# Minibinder mutations against a Bacteroidales stress-response A/B barrel protein

This site asks a binder to handle charged and greasy surfaces together. The target, a stress-response A/B barrel domain-containing protein from Bacteroidales, presents helices rich in acidic side chains beside strands bearing aliphatic and aromatic ones. Every structure and outcome here is computed, with no laboratory measurement behind it.

Target sequence: MKHSDRRNFLNQTAALGAIAAAPVLTSCRSKGKGNDISGKFMHHVFFWLKQPDDEKVKRDFREALIKLASVETVRFRHIGTPAATNREIIDTTYTFSLLVVFDDENGHDVYQTHPIHDEFREKYANWWTRVLIYDTK

Starting minibinder: DAEAARQAERIIERLRELAAEELSAGQRRLVERVIRENREDLRYRFYRLARAGGPGLRRVVERLLRLFVRAVAEGEPAAQNPAWLFV

Modelled complex:
Amino acid sequence: MKHSDRRNFLNQTAALGAIAAAPVLTSCRSKGKGNDISGKFMHHVFFWLKQPDDEKVKRDFREALIKLASVETVRFRHIGTPAATNREIIDTTYTFSLLVVFDDENGHDVYQTHPIHDEFREKYANWWTRVLIYDTK
Amino acid sequence: DAEAARQAERIIERLRELAAEELSAGQRRLVERVIRENREDLRYRFYRLARAGGPGLRRVVERLLRLFVRAVAEGEPAAQNPAWLFV
């Protein structure tokens, strides 16, 4: 697999490079120091939906995540689906990933108590079978 | 924050009150098991919610607890682990 390894590395590297080179700036107009989010509070949630192959369900859920990420204390946001990578150590079984980044723990507290978040729970909590959460500083 | 810690305990007790009002005996046993098995996590999460506070805290707490009680009443598998309330 020597030649295919070189081709695969280039394809994966280019895809990762493009993603890394195009940061989302919509929530960080006033405070960004380039692309470094060191010292920020990161809240990363993975959702497994009950109907992960239903295109209307996925479209509606993505719209709901966009609204959820619009809470005013969110500085950066990313809403994604599993990338087309194929290493065994990569978990691709989730339906959606939501990453929201705050200046600090207080911004995350505002998010957790926000009416938008409350509405999201009320309307969509029965759409998933599992969630997984990573909070990092 | 001693006040937020007291509020966290009151929120857990409110959950028991709602369960008593809305759920069967078997369903109430599930709620007690969930509380027992997730005691420290629930105390911490409710503590953080109470510490954040704000004018809508009572409303958010009431709706969150009723959502969980409804999930128990409907037999949702997610009711076995309350972490999803804090996405």

In the starting model, binder helices 2 and 3 lie against the target's helices, while the binder's tail reaches the strands, where its terminal V87 nestles among target V45, F47, F120, W128 and V131. Mutations always refer to the binder. Each variant is made from, and compared with, the baseline, meaning the best design up to that point.

## R48E

R48, in binder helix 2, rests against target E105, forms salt bridges with E105 and D109, and hydrogen bonds to H108. In the R48E variant, the predicted interaction with the target is greatly weakened. No reliable binding mode emerges, probably because a carboxylate facing these acidic residues turns attraction into repulsion.

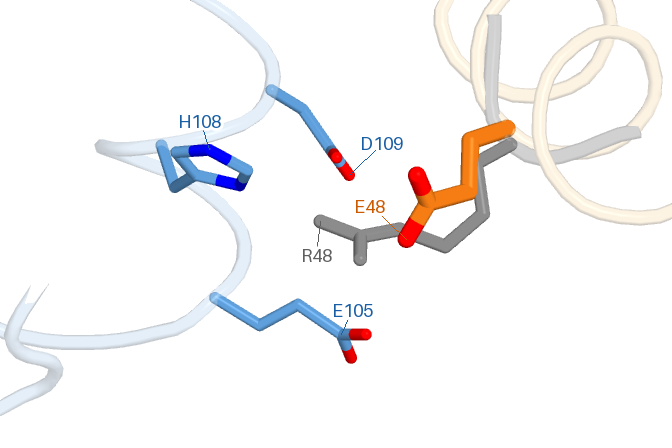
R48E near target E105, H108 and D109, with the variant overlaid on the earlier pose, the old side chain in gray, the new one in orange and target residues in blue. Each close-up shows one of several predicted models, with close polar atoms joined by dashes; the text goes by what most predictions agree on, which may be fewer bonds.

## L64Q

L64, in helix 3, lies against target R121. For the binder carrying L64Q, the modelled association is strongly disfavored relative to the baseline. Its placement is uncertain, but glutamine may be a poor substitute for leucine against the hydrocarbon stem of the target arginine.

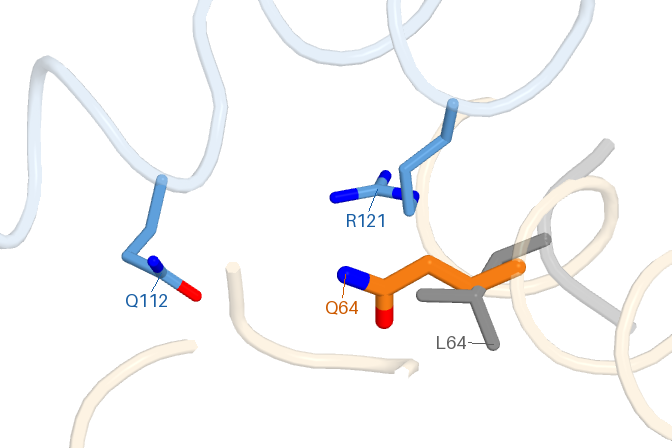
L64Q with target Q112 and R121.

## R59F/F86N

R59, in helix 3, has no persistent target contact, while F86, in the tail, hydrogen bonds through its backbone to target Q112. Together, R59F/F86N is predicted to disfavor binding heavily. The complex is too uncertain to read, and the cost cannot be divided between the two mutations.

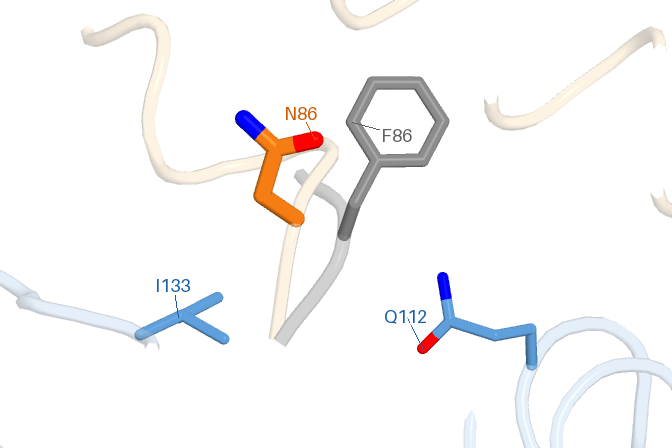
F86N with target Q112 and I133.

## V60A

V60, in helix 3, only grazes target T113, D118 and R121. For the V60A variant, predicted binding deteriorates. Alanine keeps just a faint contact with D118, which suggests that valine fills useful space between the helices despite its light touch.

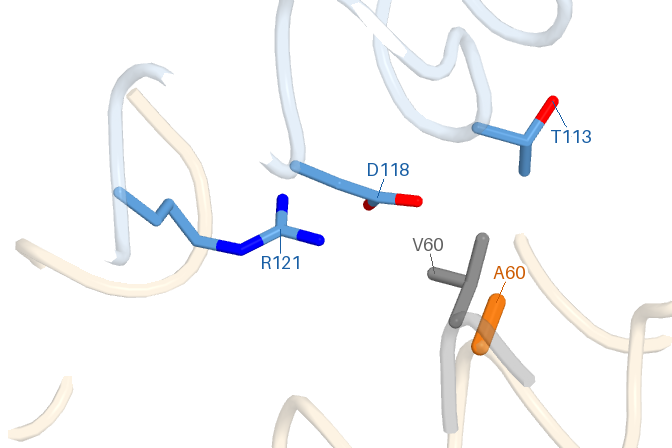
V60A with target T113, D118 and R121.

## R48Y/R59S

This pair replaces R48, the partner of target E105, H108 and D109, along with R59, which has no regular partner. In the R48Y/R59S variant, the computed interaction is weakened, and no dependable pose remains. Tyrosine cannot form R48's salt bridges, a plausible cause, although R59S may contribute.

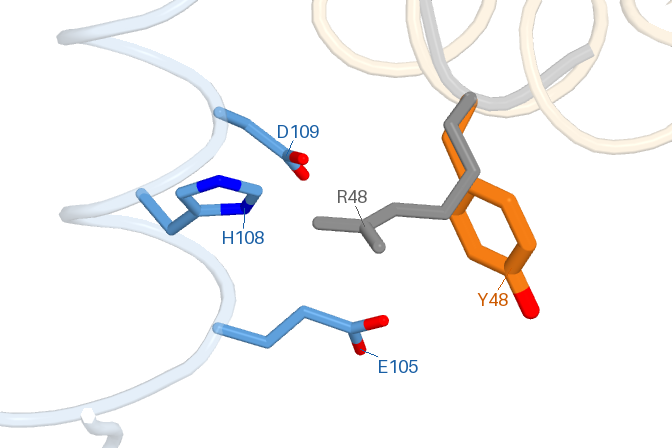
R48Y near target E105, H108 and D109, with the variant overlaid on the earlier pose.

## Q7E/L64Q

Q7, in helix 1, makes no lasting target contact, and L64 leans on target R121. For the binder carrying Q7E/L64Q, association is predicted to be strongly disfavored, with no trustworthy docking. L64Q does as much alone, so Q7E evidently offers no rescue.

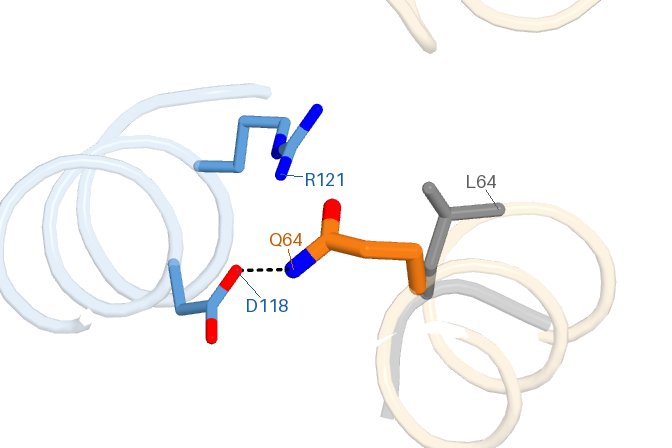
L64Q, from the Q7E/L64Q variant, with target D118 and R121.

## R70E

R70, in helix 3, forms a salt bridge with target E122. R70E has an essentially neutral influence on predicted binding, and the baseline stays. The glutamate finds no stable partner. The lost bridge seems dispensable, perhaps because binder R63 also pairs with E122 in the starting model.

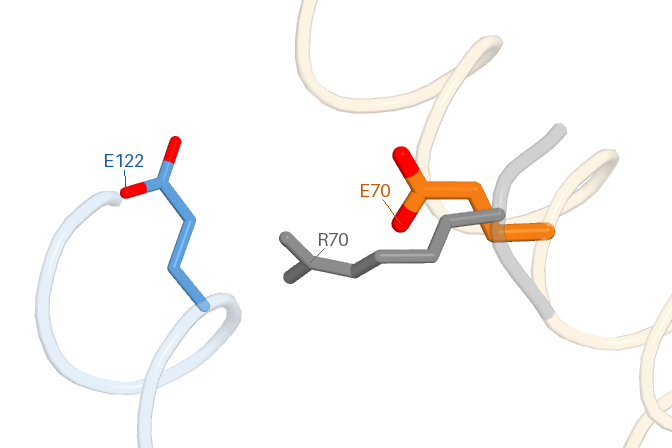
R70E with target E122.

## F86Y

F86 engages target Q112 through its backbone. For the F86Y variant, binding is expected to deteriorate. The model cannot place this binder reliably, and the contacts do not explain why one added hydroxyl should matter. The ring may need nonpolar surroundings or have little room at its tip.

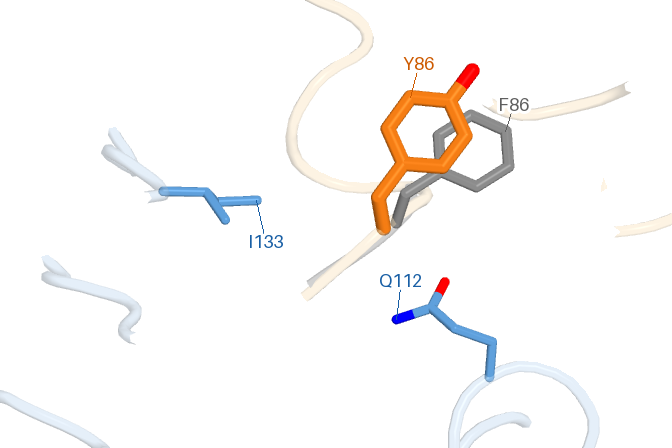
F86Y with target Q112 and I133.

## L64R

Here arginine replaces the leucine that rests on target R121. In the L64R variant, the predicted interaction is roughly preserved, and the baseline is kept.

R64 hydrogen bonds to the side chain and backbone of target Q112 but sits close to the like charge of R121. Binder A78 and A83 gain contact with target T129 and I133, respectively, and binder W84 gains a backbone hydrogen bond to R121. Meanwhile, binder V87 loses its contacts with target V45 and F120 and its hydrogen bond to Y111. Gains and losses appear to cancel. Arginine's longer reach may provide compensation that glutamine cannot.

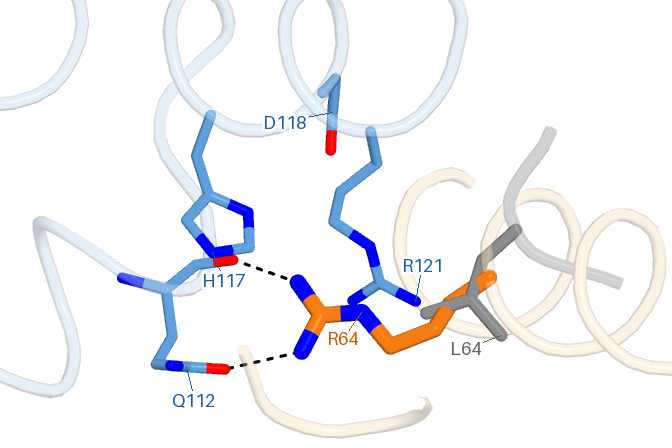
L64R with target Q112, H117, D118 and R121.

## F86R

This mutation puts a charge on the tail residue whose backbone binds target Q112. For the binder carrying F86R, the computed association is strongly disfavored, and its position is unresolved. Arginine could make the same backbone bond, so, as with tyrosine, the phenyl ring itself seems to matter.

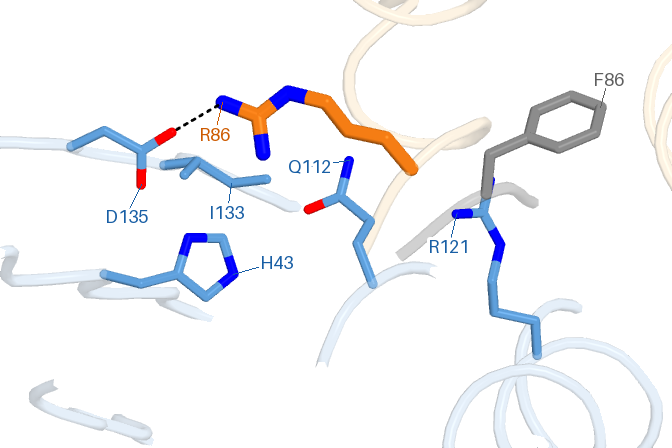
F86R with target H43, Q112, R121, I133 and D135.

## V60R/F86L

V60 brushes target T113, D118 and R121, and F86 has its backbone bond to Q112. V60R/F86L is predicted to disfavor binding sharply, leaving no credible pose. Arginine might crowd the gap between the helices, or leucine might stand in poorly for the ring, but neither effect is isolated.

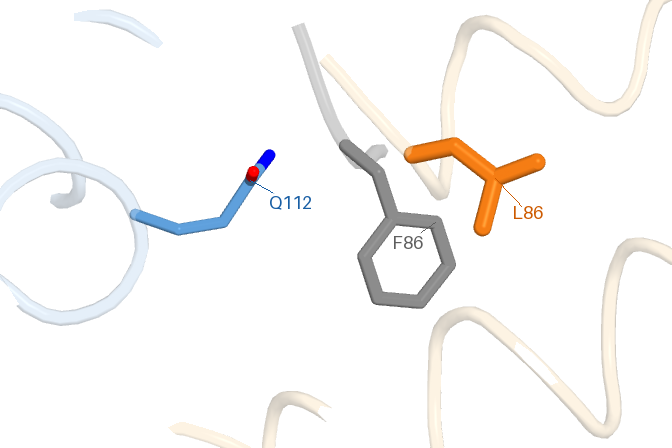
F86L with target Q112.

## G53P

G53, in the loop between helices 2 and 3, has no consistent target contact. For the G53P variant, predicted binding persists about unchanged, so glycine is retained. Proline settles against target V110. The loop apparently accommodates its rigid ring, though the added contact brings no clear benefit.

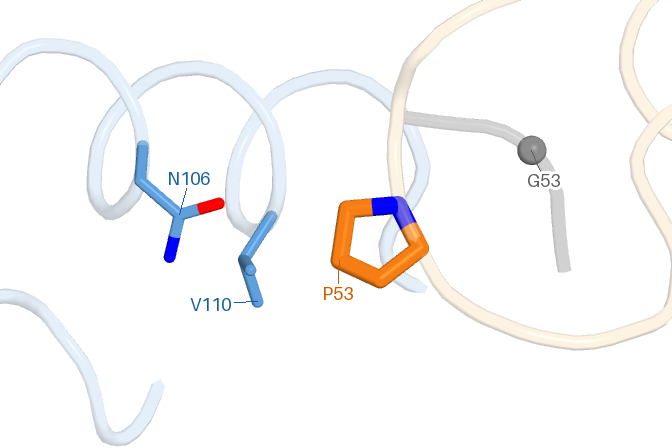
G53P with target N106 and V110, with the old binder overlaid on the new pose.

## R48N

A short, neutral amide replaces the arginine that engages target E105, H108 and D109. In the R48N variant, the modelled interaction is weakened and the pose becomes uncertain. The series at this position fits an electrostatic explanation, since removing the positive charge is costly and reversing it costs more.

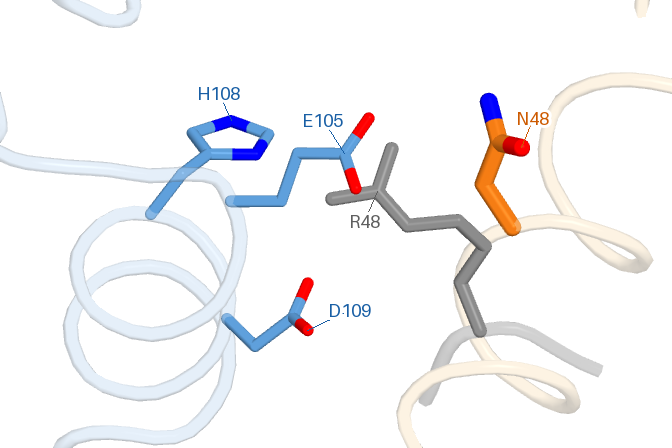
R48N with target E105, H108 and D109.

## G56N

G56, early in helix 3, has no sustained contact with the target. For the binder carrying G56N, the predicted association is favored over the baseline, and this variant takes its place. Asparagine lightly meets target T113 and P115, while binder R63 now also lies against target E122. A modest side chain may fill space that glycine leaves empty and help seat the helix.

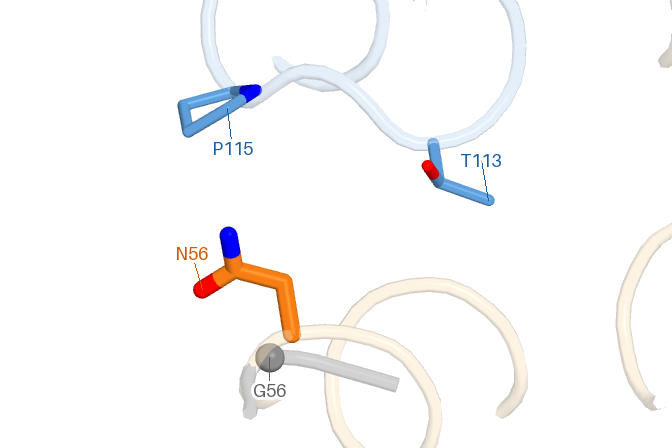
G56N with target T113 and P115.

## L64I/A78V

On the G56N baseline, L64 rests on target R121, and A78, in the loop after helix 3, skims target T129. L64I/A78V is predicted to favor binding strongly, and both mutations are carried forward.

I64 maintains the R121 contact, and V78 fits against target W128 and T129. Binder N56 and V60 sit more firmly on target P115 and T113, respectively. Helix 2 gives up the hydrogen bonds from Y44 to target E105 and from R48 to target H108, plus R51's salt bridge to target E105. Better nonpolar packing plausibly outweighs these losses, but neither mutation is tested alone, so the credit belongs to the pair.

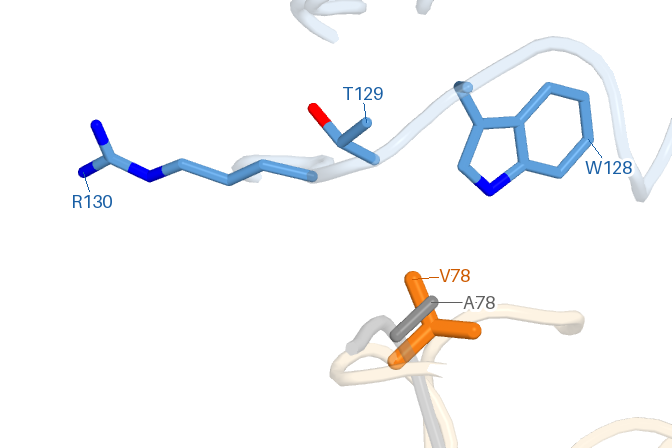
A78V with target W128, T129 and R130.

## V60E/E76Y

In the G56N/L64I/A78V baseline, V60 presses against target T113 and D118, and loop residue E76 forms a salt bridge with target K50. For the V60E/E76Y variant, predicted binding deteriorates severely, and no pose can be trusted. The pair places an acid near D118 and removes K50's charge partner, and either change could be responsible.

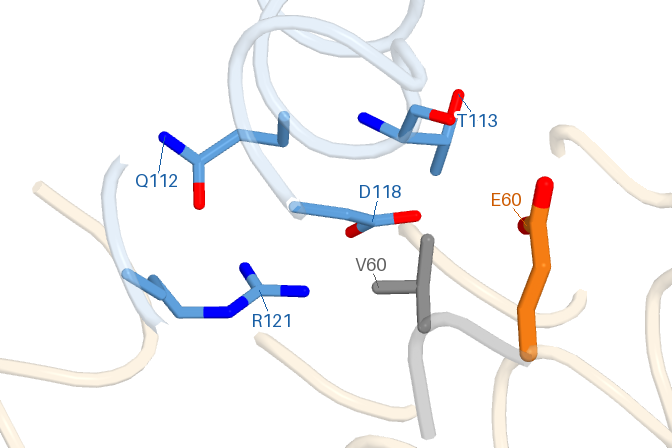
V60E with target Q112, T113, D118 and R121.

## G53Q

In the same baseline, G53 makes a glancing contact with target T113. In the G53Q variant, the computed interaction is greatly weakened. Glutamine finds no lasting partner, and binder L49, N56 and V60 lose their respective contacts with target Q112, P115 and T113. The loop may change shape and unseat the adjoining helices. Glycine is not necessarily required, since proline is tolerated on the earlier baseline.

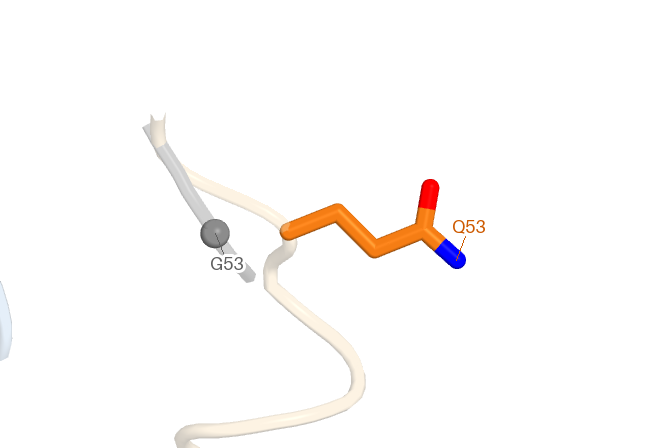
G53Q, with no target residue near enough to be drawn.

## The resulting design

The best design overall is G56N/L64I/A78V. It has a confidently modelled interface and is predicted to bind far better than the starting minibinder.

Final sequence: DAEAARQAERIIERLRELAAEELSAGQRRLVERVIRENREDLRYRFYRLARAGGPNLRRVVERILRLFVRAVAEGEPVAQNPAWLFV

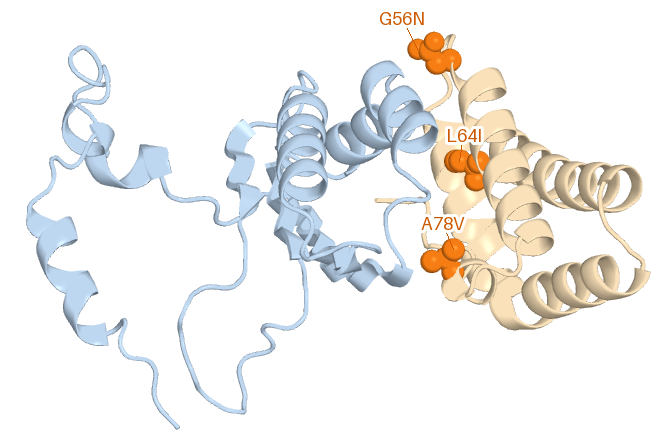
The final complex, with the target in pale blue, the binder in pale orange and the side chains that differ from the start as orange spheres.

## What this target wants

The predictions favor positive charge facing the target's acidic helices, most clearly binder R48 against E105 and D109. In the final model, binder R59 also pairs with target D118, R63 with D118 and E122, and E76 with K50, though none of these is tested alone. The charge at binder position 70 appears optional.

Between these charges, the predictions favor close packing by modest side chains: asparagine at binder position 56 against target P115, valine at 60 against T113 and D118, and isoleucine at 64 against R121, combined with valine at 78 against W128 and T129. In the tail, phenylalanine is preferred at 86. Binder W84 and V87 are never varied, but supply nonpolar contacts around target W128, while the backbone of binder residues 85 to 87 hydrogen bonds to target R121, Q112, H43 and Y111.

The predictions argue against neutralizing or reversing the binder's charge at 48, shrinking 60 to alanine, placing glutamine at 53 or 64, and putting tyrosine or arginine at 86. Charged residues at 60 are also suspect, although they appear only alongside other mutations.